Designing a minibinder against a DUF3168 domain-containing protein

The target was a DUF3168 domain-containing protein: MTATVTELKTGLQTRLATITNLRAFAQQPDQVNPSIGGLAWPTLESITYHGAMGRGLVTHVFTVSVIVGRAAERTSQNLLDTYLSYDSGIRAAIEADQTLGGYAQTLIVEEASNISTVDANDTTYLTVDFRVVVYA

The starting binder was: GMIYVNISEALDPDEKNVVAVYLEDLSLIEEVKEEALKRFEEKGYEPTVTPTNSGFNLLAKFDVEDAKEIMEEIAKEFGLEMDLQHQILN

Modelled complex:
């Protein structure tokens, strides 16, 4: 009955996969080289067992981490702006099905943060995080 | 062209595994999806598929080695180069 963390992660991956050219994983990949565009995956940050109204409603906080692309490329900057768009970005894609295919009661994408860069393999990548609160 | 495959394996054998497929050539999505469904069904699995903009997700309680084999065969049949990653979810 109650969705598992694995099912919630899979549901989030499915929402992320609705974004064209975003390769979505249900968990941080071993290889973080962007290939068809950006990369994204959820990480469970916390579970609150008794914080929601009513019985059986458990609060899960996920960070959705996004590697957008090489920081030096104009296409990566444009793609970051697209991902941040309220109407058509990552928030919109995740909230387009707030039940995650029936595994959650509801969810909200609270914020985008940590808009920054990361260095890997002599390459600098643009990154952004999205905080997603899932009530299951 | 390229086909990207992410296999997500659940630790609990009672949970479903996922094959997430992404194609550079979007015109191939339906044909690759139908072929994947067929082959997983032929192995005795009960797959379900959720279409996405760049591919599809296939969910079933499958053996990961079967999924790797099926996707390798499909990539060969469609003349695609495959990038496959396998994760065990915890």
């Amino acid at each position: 009955m109650t969705a598992t963390v694995t099912e919630l992660k899979t549901g989030l991956q499915t929402r992320l996969a609705t974004i064209t050219n975003l390769r979505a994983f249900a968990q941080q990949p071993d290889q973080v080289n962007p290939s068809i565009g950006g990369l994204a995956w959820p990480t469970l940050e916390s579970i609150t067992y008794h914080g929601a109204m009513g019985r059986g409603l458990v609060t899960h906080v996920f960070t959705v981490s996004v590697i957008v692309g090489r920081a030096a490329e104009r296409t990566s900057q444009n793609l970051l702006d697209t991902y941040l768009s309220y109407d058509s970005g990552i928030r919109a894609a995740i909230e387009a099905d707030q039940t995650l295919g029936g595994y959650a009661q509801t969810l909200i994408v609270e914020e985008a943060s940590n808009i920054s860069t990361v260095d890997a393999n002599d390459t600098t990548y643009l990154t952004v995080d999205f905080r997603v609160v899932v009530y299951a | 062209g390229m086909i990207y495959v992410n296999i997500s394996e659940a630790l609990d054998p009672d949970e479903k595994n996922v094959v997430a497929v992404y194609l550079e050539d979007l015109s191939l999505i339906e044909e690759v999806k139908e072929e994947a469904l067929k082959r997983f069904e032929e192995k005795g699995y009960e797959p379900t598929v959720t279409p996405t903009n760049s591919g599809f997700n296939l969910l079933a309680k499958f053996d990961v080695e079967d999924a790797k084999e099926i996707m390798e065969e499909i990539a060969k049949e469609f003349g695609l180069e495959m990038d496959l990653q396998h994760q065990i979810l915890n």

All structures and binding outcomes described here were computed, and none was measured.

1. Changing binder leucine 89 to alanine was predicted to destabilize the complex severely. The leucine, on strand 5, had rested against target Ala26 and Gln27, and alanine was probably too short to replace it. The starting sequence remained the working design.

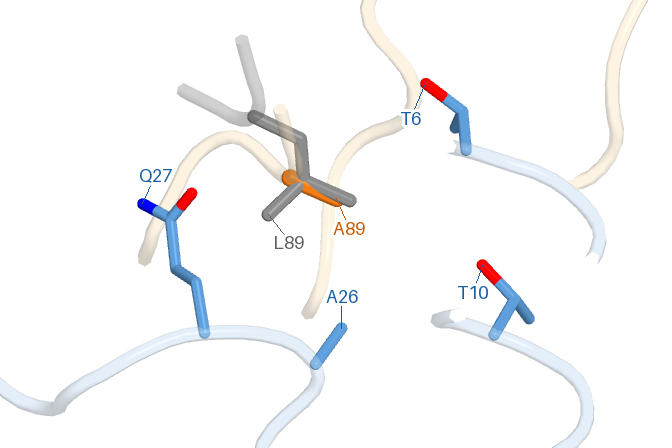
Leucine 89 to alanine near target Ala26 and Gln27, with the old side chain gray, the new one orange and target residues blue. Only one of the repeated predictions is pictured each time, with dashes for its possible hydrogen bonds; the description keeps to bonds found in a majority of the models.

2. Tyrosine 4 to histidine, isoleucine 88 to histidine and asparagine 90 to serine were together expected to hurt badly. Binder Tyr4 had lain against target Arg23, Ser35 and Ile36, while the other two positions made backbone hydrogen bonds. The candidate could not be placed reliably on the target, and no single change could be blamed.

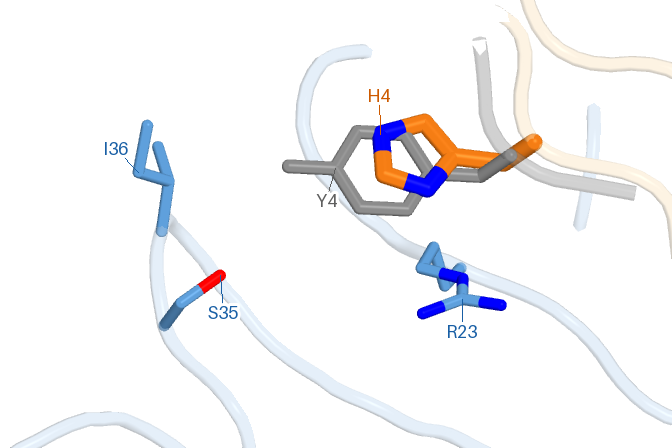
Tyrosine 4 to histidine beside target Arg23, Ser35 and Ile36.

3. Asparagine 6 to aspartate, on strand 1, was predicted to be neutral. A hydrogen bond to target Arg23 became a salt bridge, but the bond to target Ala24 disappeared, as did backbone bonds from binder Val5 and Asp83 to that arginine. Gains and losses may have cancelled, and the change was not kept.

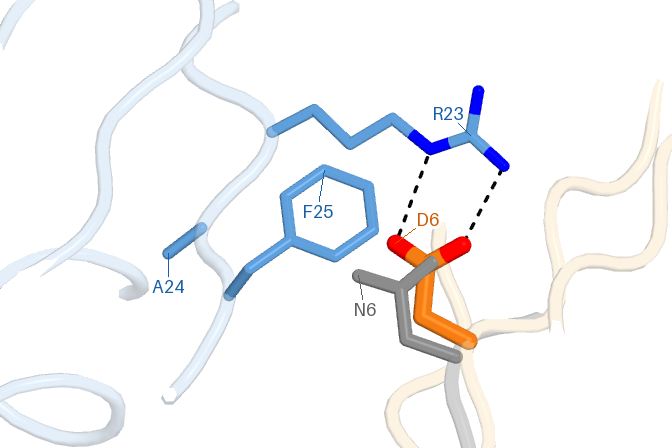
Asparagine 6 to aspartate with target Arg23, Ala24 and Phe25.

4. A candidate combining glutamate 15 to isoleucine, leucine 89 to serine and asparagine 90 to histidine was predicted to bind worse. Isoleucine could not reproduce the loop glutamate's hydrogen bond to target Thr4, and serine offered less packing surface than leucine. Without a dependable model of the complex, both explanations remained tentative.

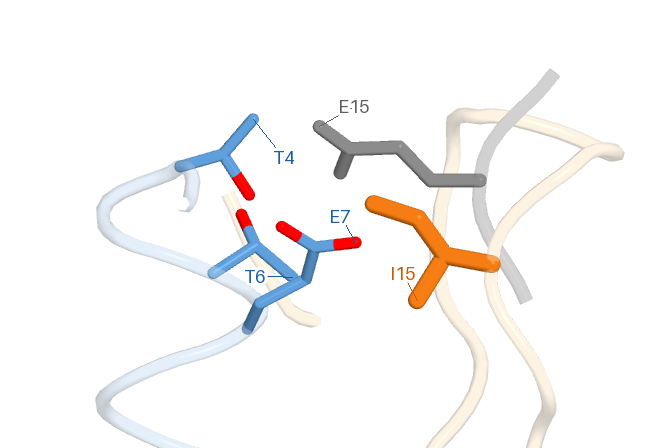
Glutamate 15 to isoleucine near target Thr4, Thr6 and Glu7.

5. Asparagine 6 to aspartate, serine 8 to methionine and serine 54 to asparagine were jointly predicted to stabilize the complex. On strand 1, binder Ser8 had only grazed target Ala26, whereas the long, flexible methionine reached across Gln13, Phe25 and Ala26. Binder Asn54 kept the loop's hydrogen bond to the backbone of target Asn21 and added one to its side chain. Since binder Asp6, again paired with target Arg23, had been neutral alone, the other changes probably contributed. All three entered the working design.

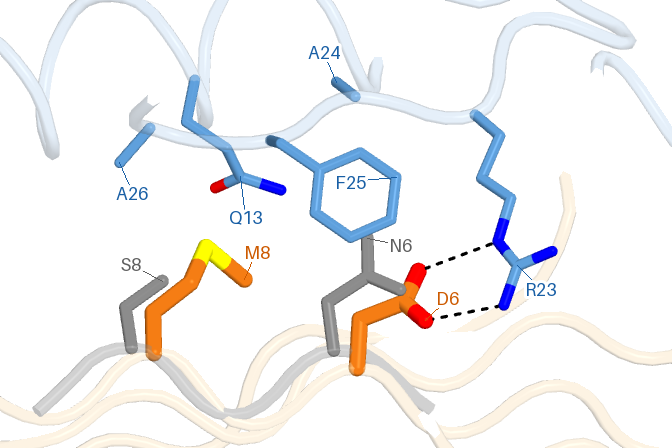
Asparagine 6 to aspartate and serine 8 to methionine with target Gln13, Arg23, Phe25 and Ala26.

6. Aspartate 6 to glutamate, alanine 20 to glycine and leucine 59 to lysine were predicted to be strongly deleterious as a set. No trustworthy binding arrangement emerged. The longer acid may have fitted target Arg23 poorly, while glycine and lysine, at strand positions that had scarcely met the target, may have unsettled the binder's sheet.

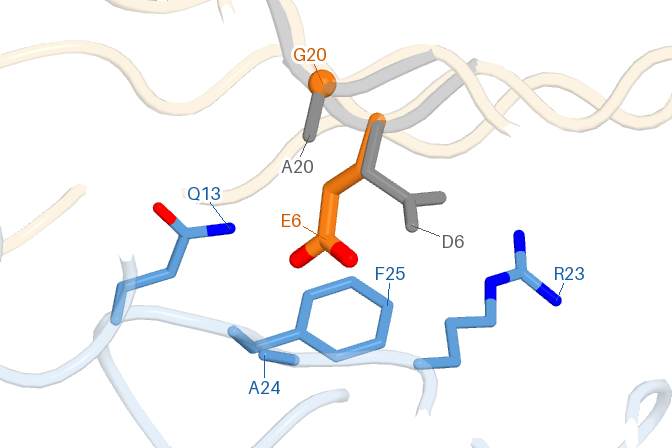
Aspartate 6 to glutamate and alanine 20 to glycine, overlaid on the earlier design's pose, near target Gln13 and Arg23.

7. With alanine 20 to glutamate, asparagine 53 to histidine and glutamine 85 to serine, the candidate was predicted to bind far worse. Binder Asn53 had hydrogen-bonded to target Ala17, Thr18 and Thr20, and binder Gln85 had leaned on target Phe25. A bulky ring and a shortened side chain could have disrupted these contacts, though the new geometry was uncertain.

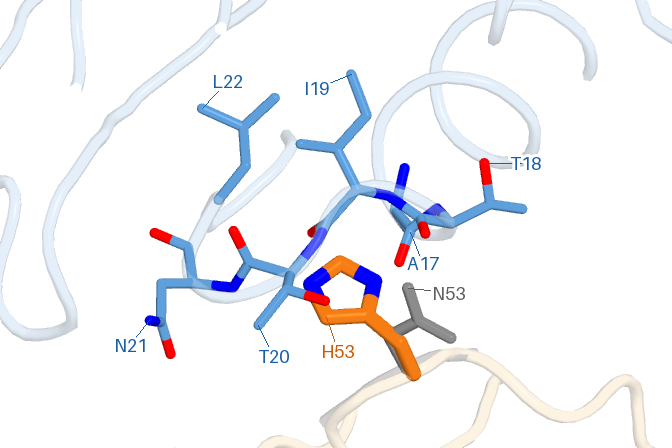
Asparagine 53 to histidine, superimposed on the earlier design's pose, beside target Ala17, Thr18 and Thr20.

8. Glutamate 15 to glutamine with asparagine 90 to serine was expected to hurt. Glutamine removed a like-charge pairing with target Glu7 and touched Thr6 and Glu7, but lost the hydrogen bond to Thr4. Binder Ser90 retained backbone bonds to target Lys9 and Gln27 but lacked asparagine's side-chain bond to Gln27. The lost bonds, including one from binder Asn57 to target Thr14, apparently outweighed any relief from repulsion.

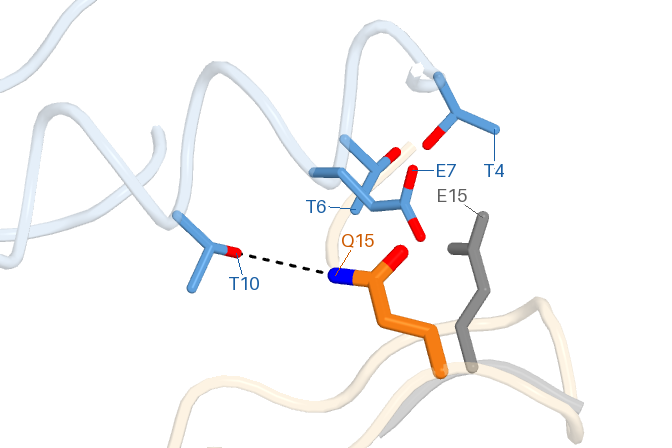
Glutamate 15 to glutamine with target Thr4, Thr6 and Glu7.

9. Threonine 52 to phenylalanine, in a binder loop, was predicted to be beneficial. Threonine had contacted Ala17 on the target helix, and the ring extended to Thr18 as well. Covering more nonpolar surface plausibly compensated for neighbouring binder Asn53 losing its backbone bond to target Ala17 and its packing against Thr18. The change was carried forward.

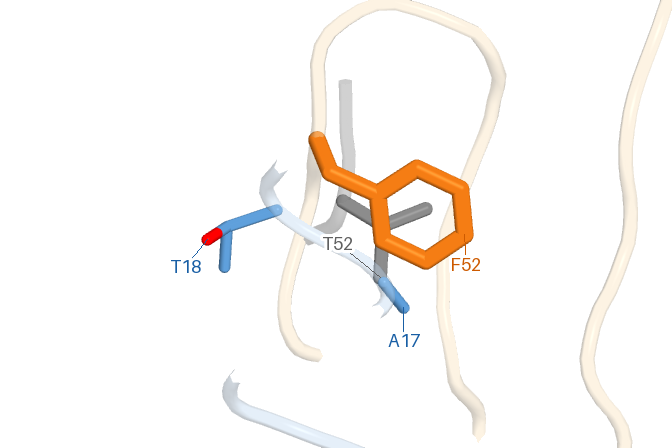
Threonine 52 to phenylalanine beside target Ala17 and Thr18.

10. Aspartate 6 to asparagine plus methionine 8 to leucine was predicted to destabilize the complex greatly. The binder's placement became unreliable. Because asparagine and aspartate had earlier performed alike, suspicion fell on leucine, whose branched shape may not have matched methionine's reach over target Gln13, Phe25 and Ala26, but it was not tested alone.

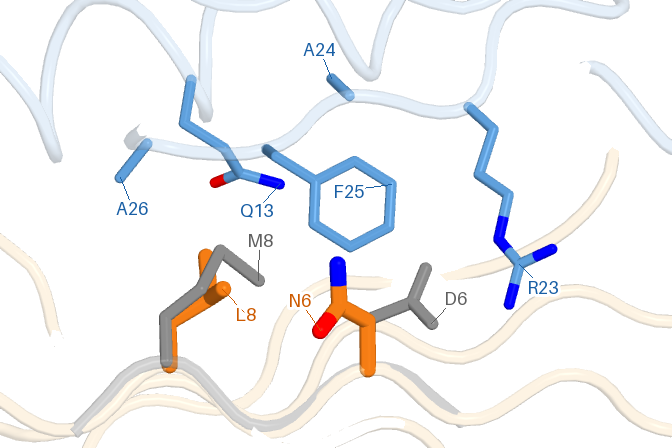
Methionine 8 to leucine and aspartate 6 to asparagine, overlaid on the earlier design's pose, near target Gln13, Arg23 and Phe25.

11. Tyrosine 4 to phenylalanine, glutamate 15 to arginine and leucine 89 to histidine gave a candidate predicted to bind much worse. It removed a hydroxyl near target Ser35, reversed a charge near Thr4, and put a polar ring where leucine had met Thr6, Ala26 and Gln27. No convincing complex showed whether arginine could pair with target Glu7.

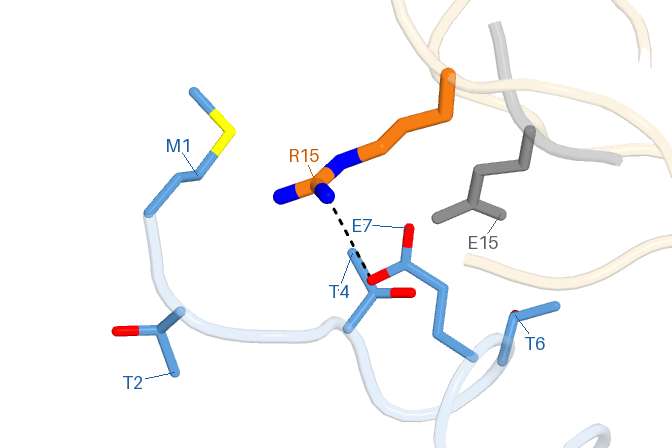
Glutamate 15 to arginine near target Thr4, Thr6 and Glu7.

12. The combination of aspartate 6 to tyrosine, asparagine 54 to serine and asparagine 57 to serine was expected to hurt severely. Tyrosine could not form the salt bridge to target Arg23, and the shorter serines may have missed the side chains of target Asn21, Gln13 and Thr14. The new contacts could not be established.

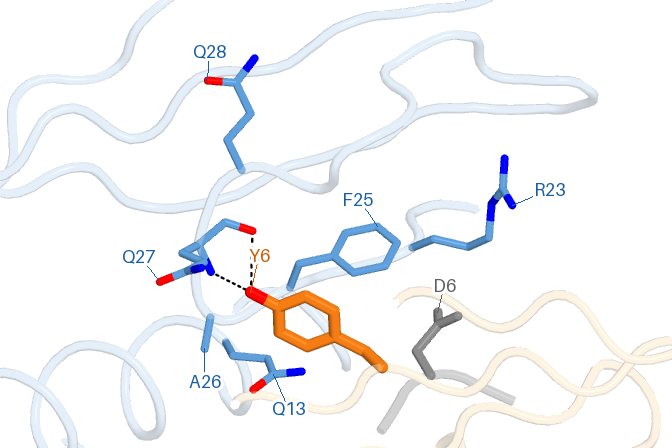
Aspartate 6 to tyrosine with target Arg23, Phe25 and their neighbours.

13. Methionine 8 to asparagine, asparagine 54 to serine and asparagine 57 to methionine were collectively predicted to be highly deleterious. A short polar group replaced the methionine over target Phe25, while a nonpolar one replaced the strand 4 amide bonded to target Gln13 and Thr14. Either mismatch could have mattered, but the binding geometry was unresolved.

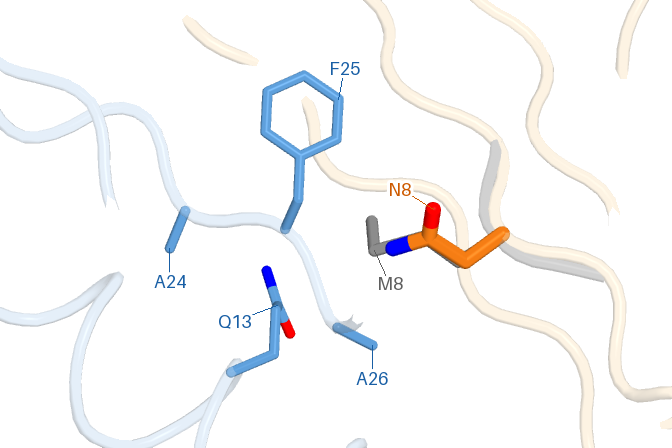
Methionine 8 to asparagine, superimposed on the earlier design's pose, near target Gln13, Phe25 and Ala26.

14. Threonine 50 to valine, on strand 3, was predicted to destabilize the complex. Valine settled against target Thr14, which threonine had only brushed, yet binder Asn54 lost its bond to the side chain of target Asn21. The local gain may have come at a greater cost elsewhere.

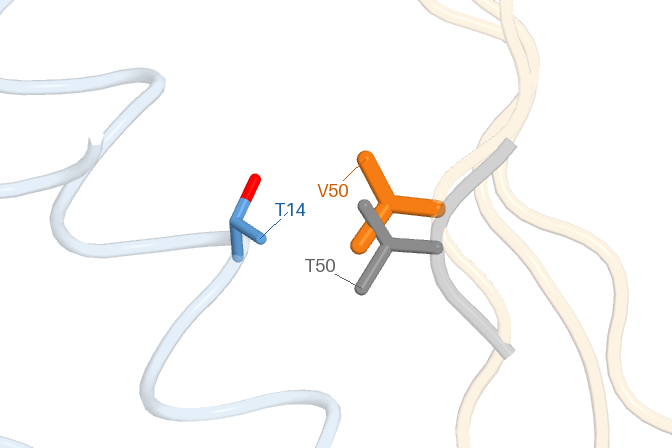
Threonine 50 to valine beside target Thr14.

15. Glutamate 15 to serine alone yielded a candidate predicted to bind far worse. Glutamate had hydrogen-bonded to target Thr4 and lain along Thr4 and Thr6. Serine probably could not span that distance, although no reliable arrangement was available to confirm this.

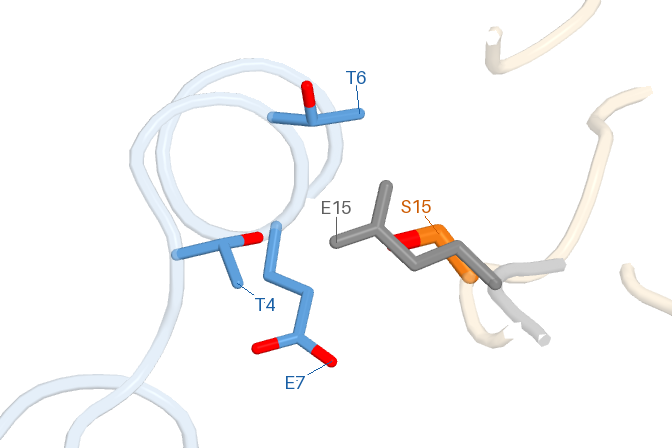
Glutamate 15 to serine with target Thr4, Thr6 and Glu7.

16. Leucine 59 to threonine with methionine 71 to leucine was expected to help. Binder Leu59, on strand 4, had only skimmed target Thr10, and threonine made no persistent target contact. Neither did either residue at position 71 in binder helix 2. The contacts therefore did not explain the gain. Both changes joined the working design.

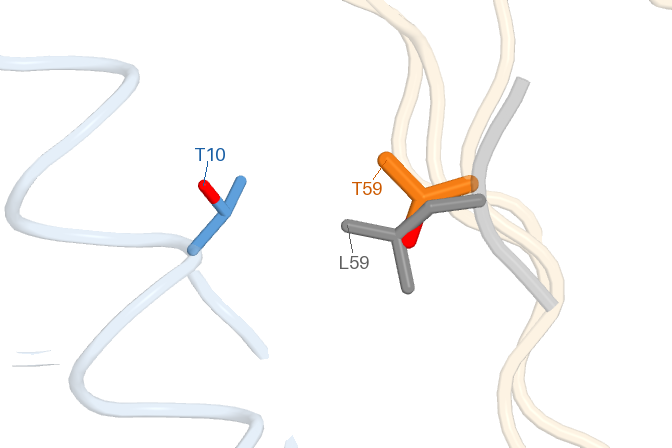
Leucine 59 to threonine near target Thr10.

17. Tyrosine 4 to glutamine, on strand 1, was predicted to be strongly deleterious. Glutamine still touched target Arg23 and formed a hydrogen bond to Ser35, but lost the ring's packing against Ser35 and Ile36. Binder Asn54 also lost its contacts with target Asn21 and Ile36, suggesting that the ring had helped seat this region. Tyrosine was retained.

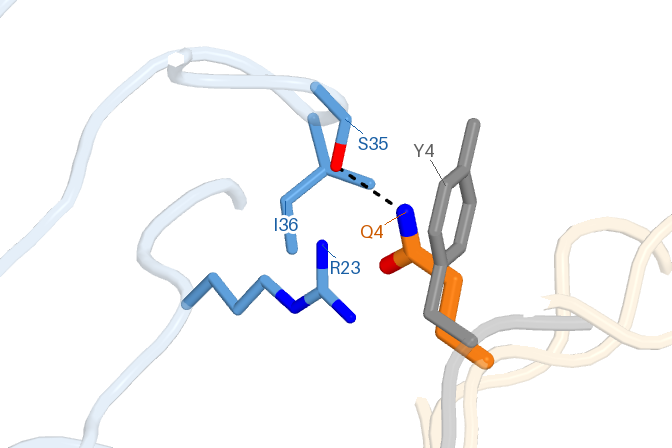
Tyrosine 4 to glutamine beside target Arg23, Ser35 and Ile36.

The best design overall was candidate 16, which carried Asp6, Met8, Phe52, Asn54, Thr59 and Leu71 and was predicted to bind far better than the start. Its sequence was: GMIYVDIMEALDPDEKNVVAVYLEDLSLIEEVKEEALKRFEEKGYEPTVTPFNNGFNLTAKFDVEDAKEILEEIAKEFGLEMDLQHQILN

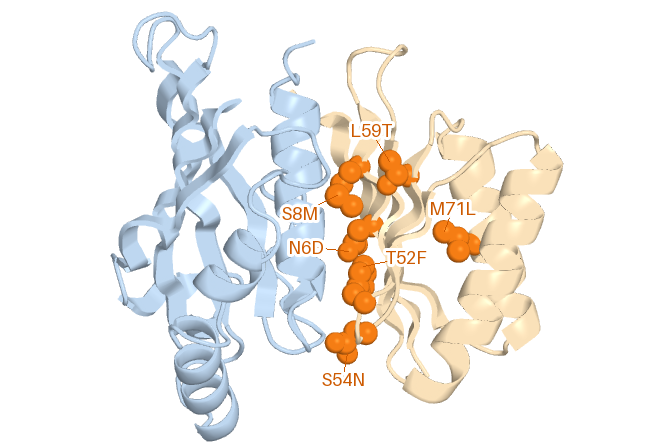
The final complex, with the target pale blue, the binder pale orange and side chains that differ from the start as orange spheres.

For packing, the predictions favored binder Tyr4 against target Arg23, Ser35 and Ile36, the aromatic Phe52 over target Ala17, and the nonpolar Leu89 against target Thr6, Ala26 and Gln27. They also favored the long, hydrogen-bonding Glu15 at target Thr4, despite the nearby negative charge. Each of these preferences was supported by a change made alone.

Less directly, grouped changes favored a flexible methionine at binder position 8 over target Phe25, and asparagines at 53, 54 and 57 bonding to target Thr20, Asn21 and the Gln13–Thr14 pair, respectively. In the modelled interface, binder Asp6 and Asp83 paired with target Arg23, while binder residues 87 to 90 gripped target Gln27, partly through their backbone. The predictions argued against shrinking binder side chains 4, 15 or 89, and against gaining a local contact at the expense of established hydrogen bonds.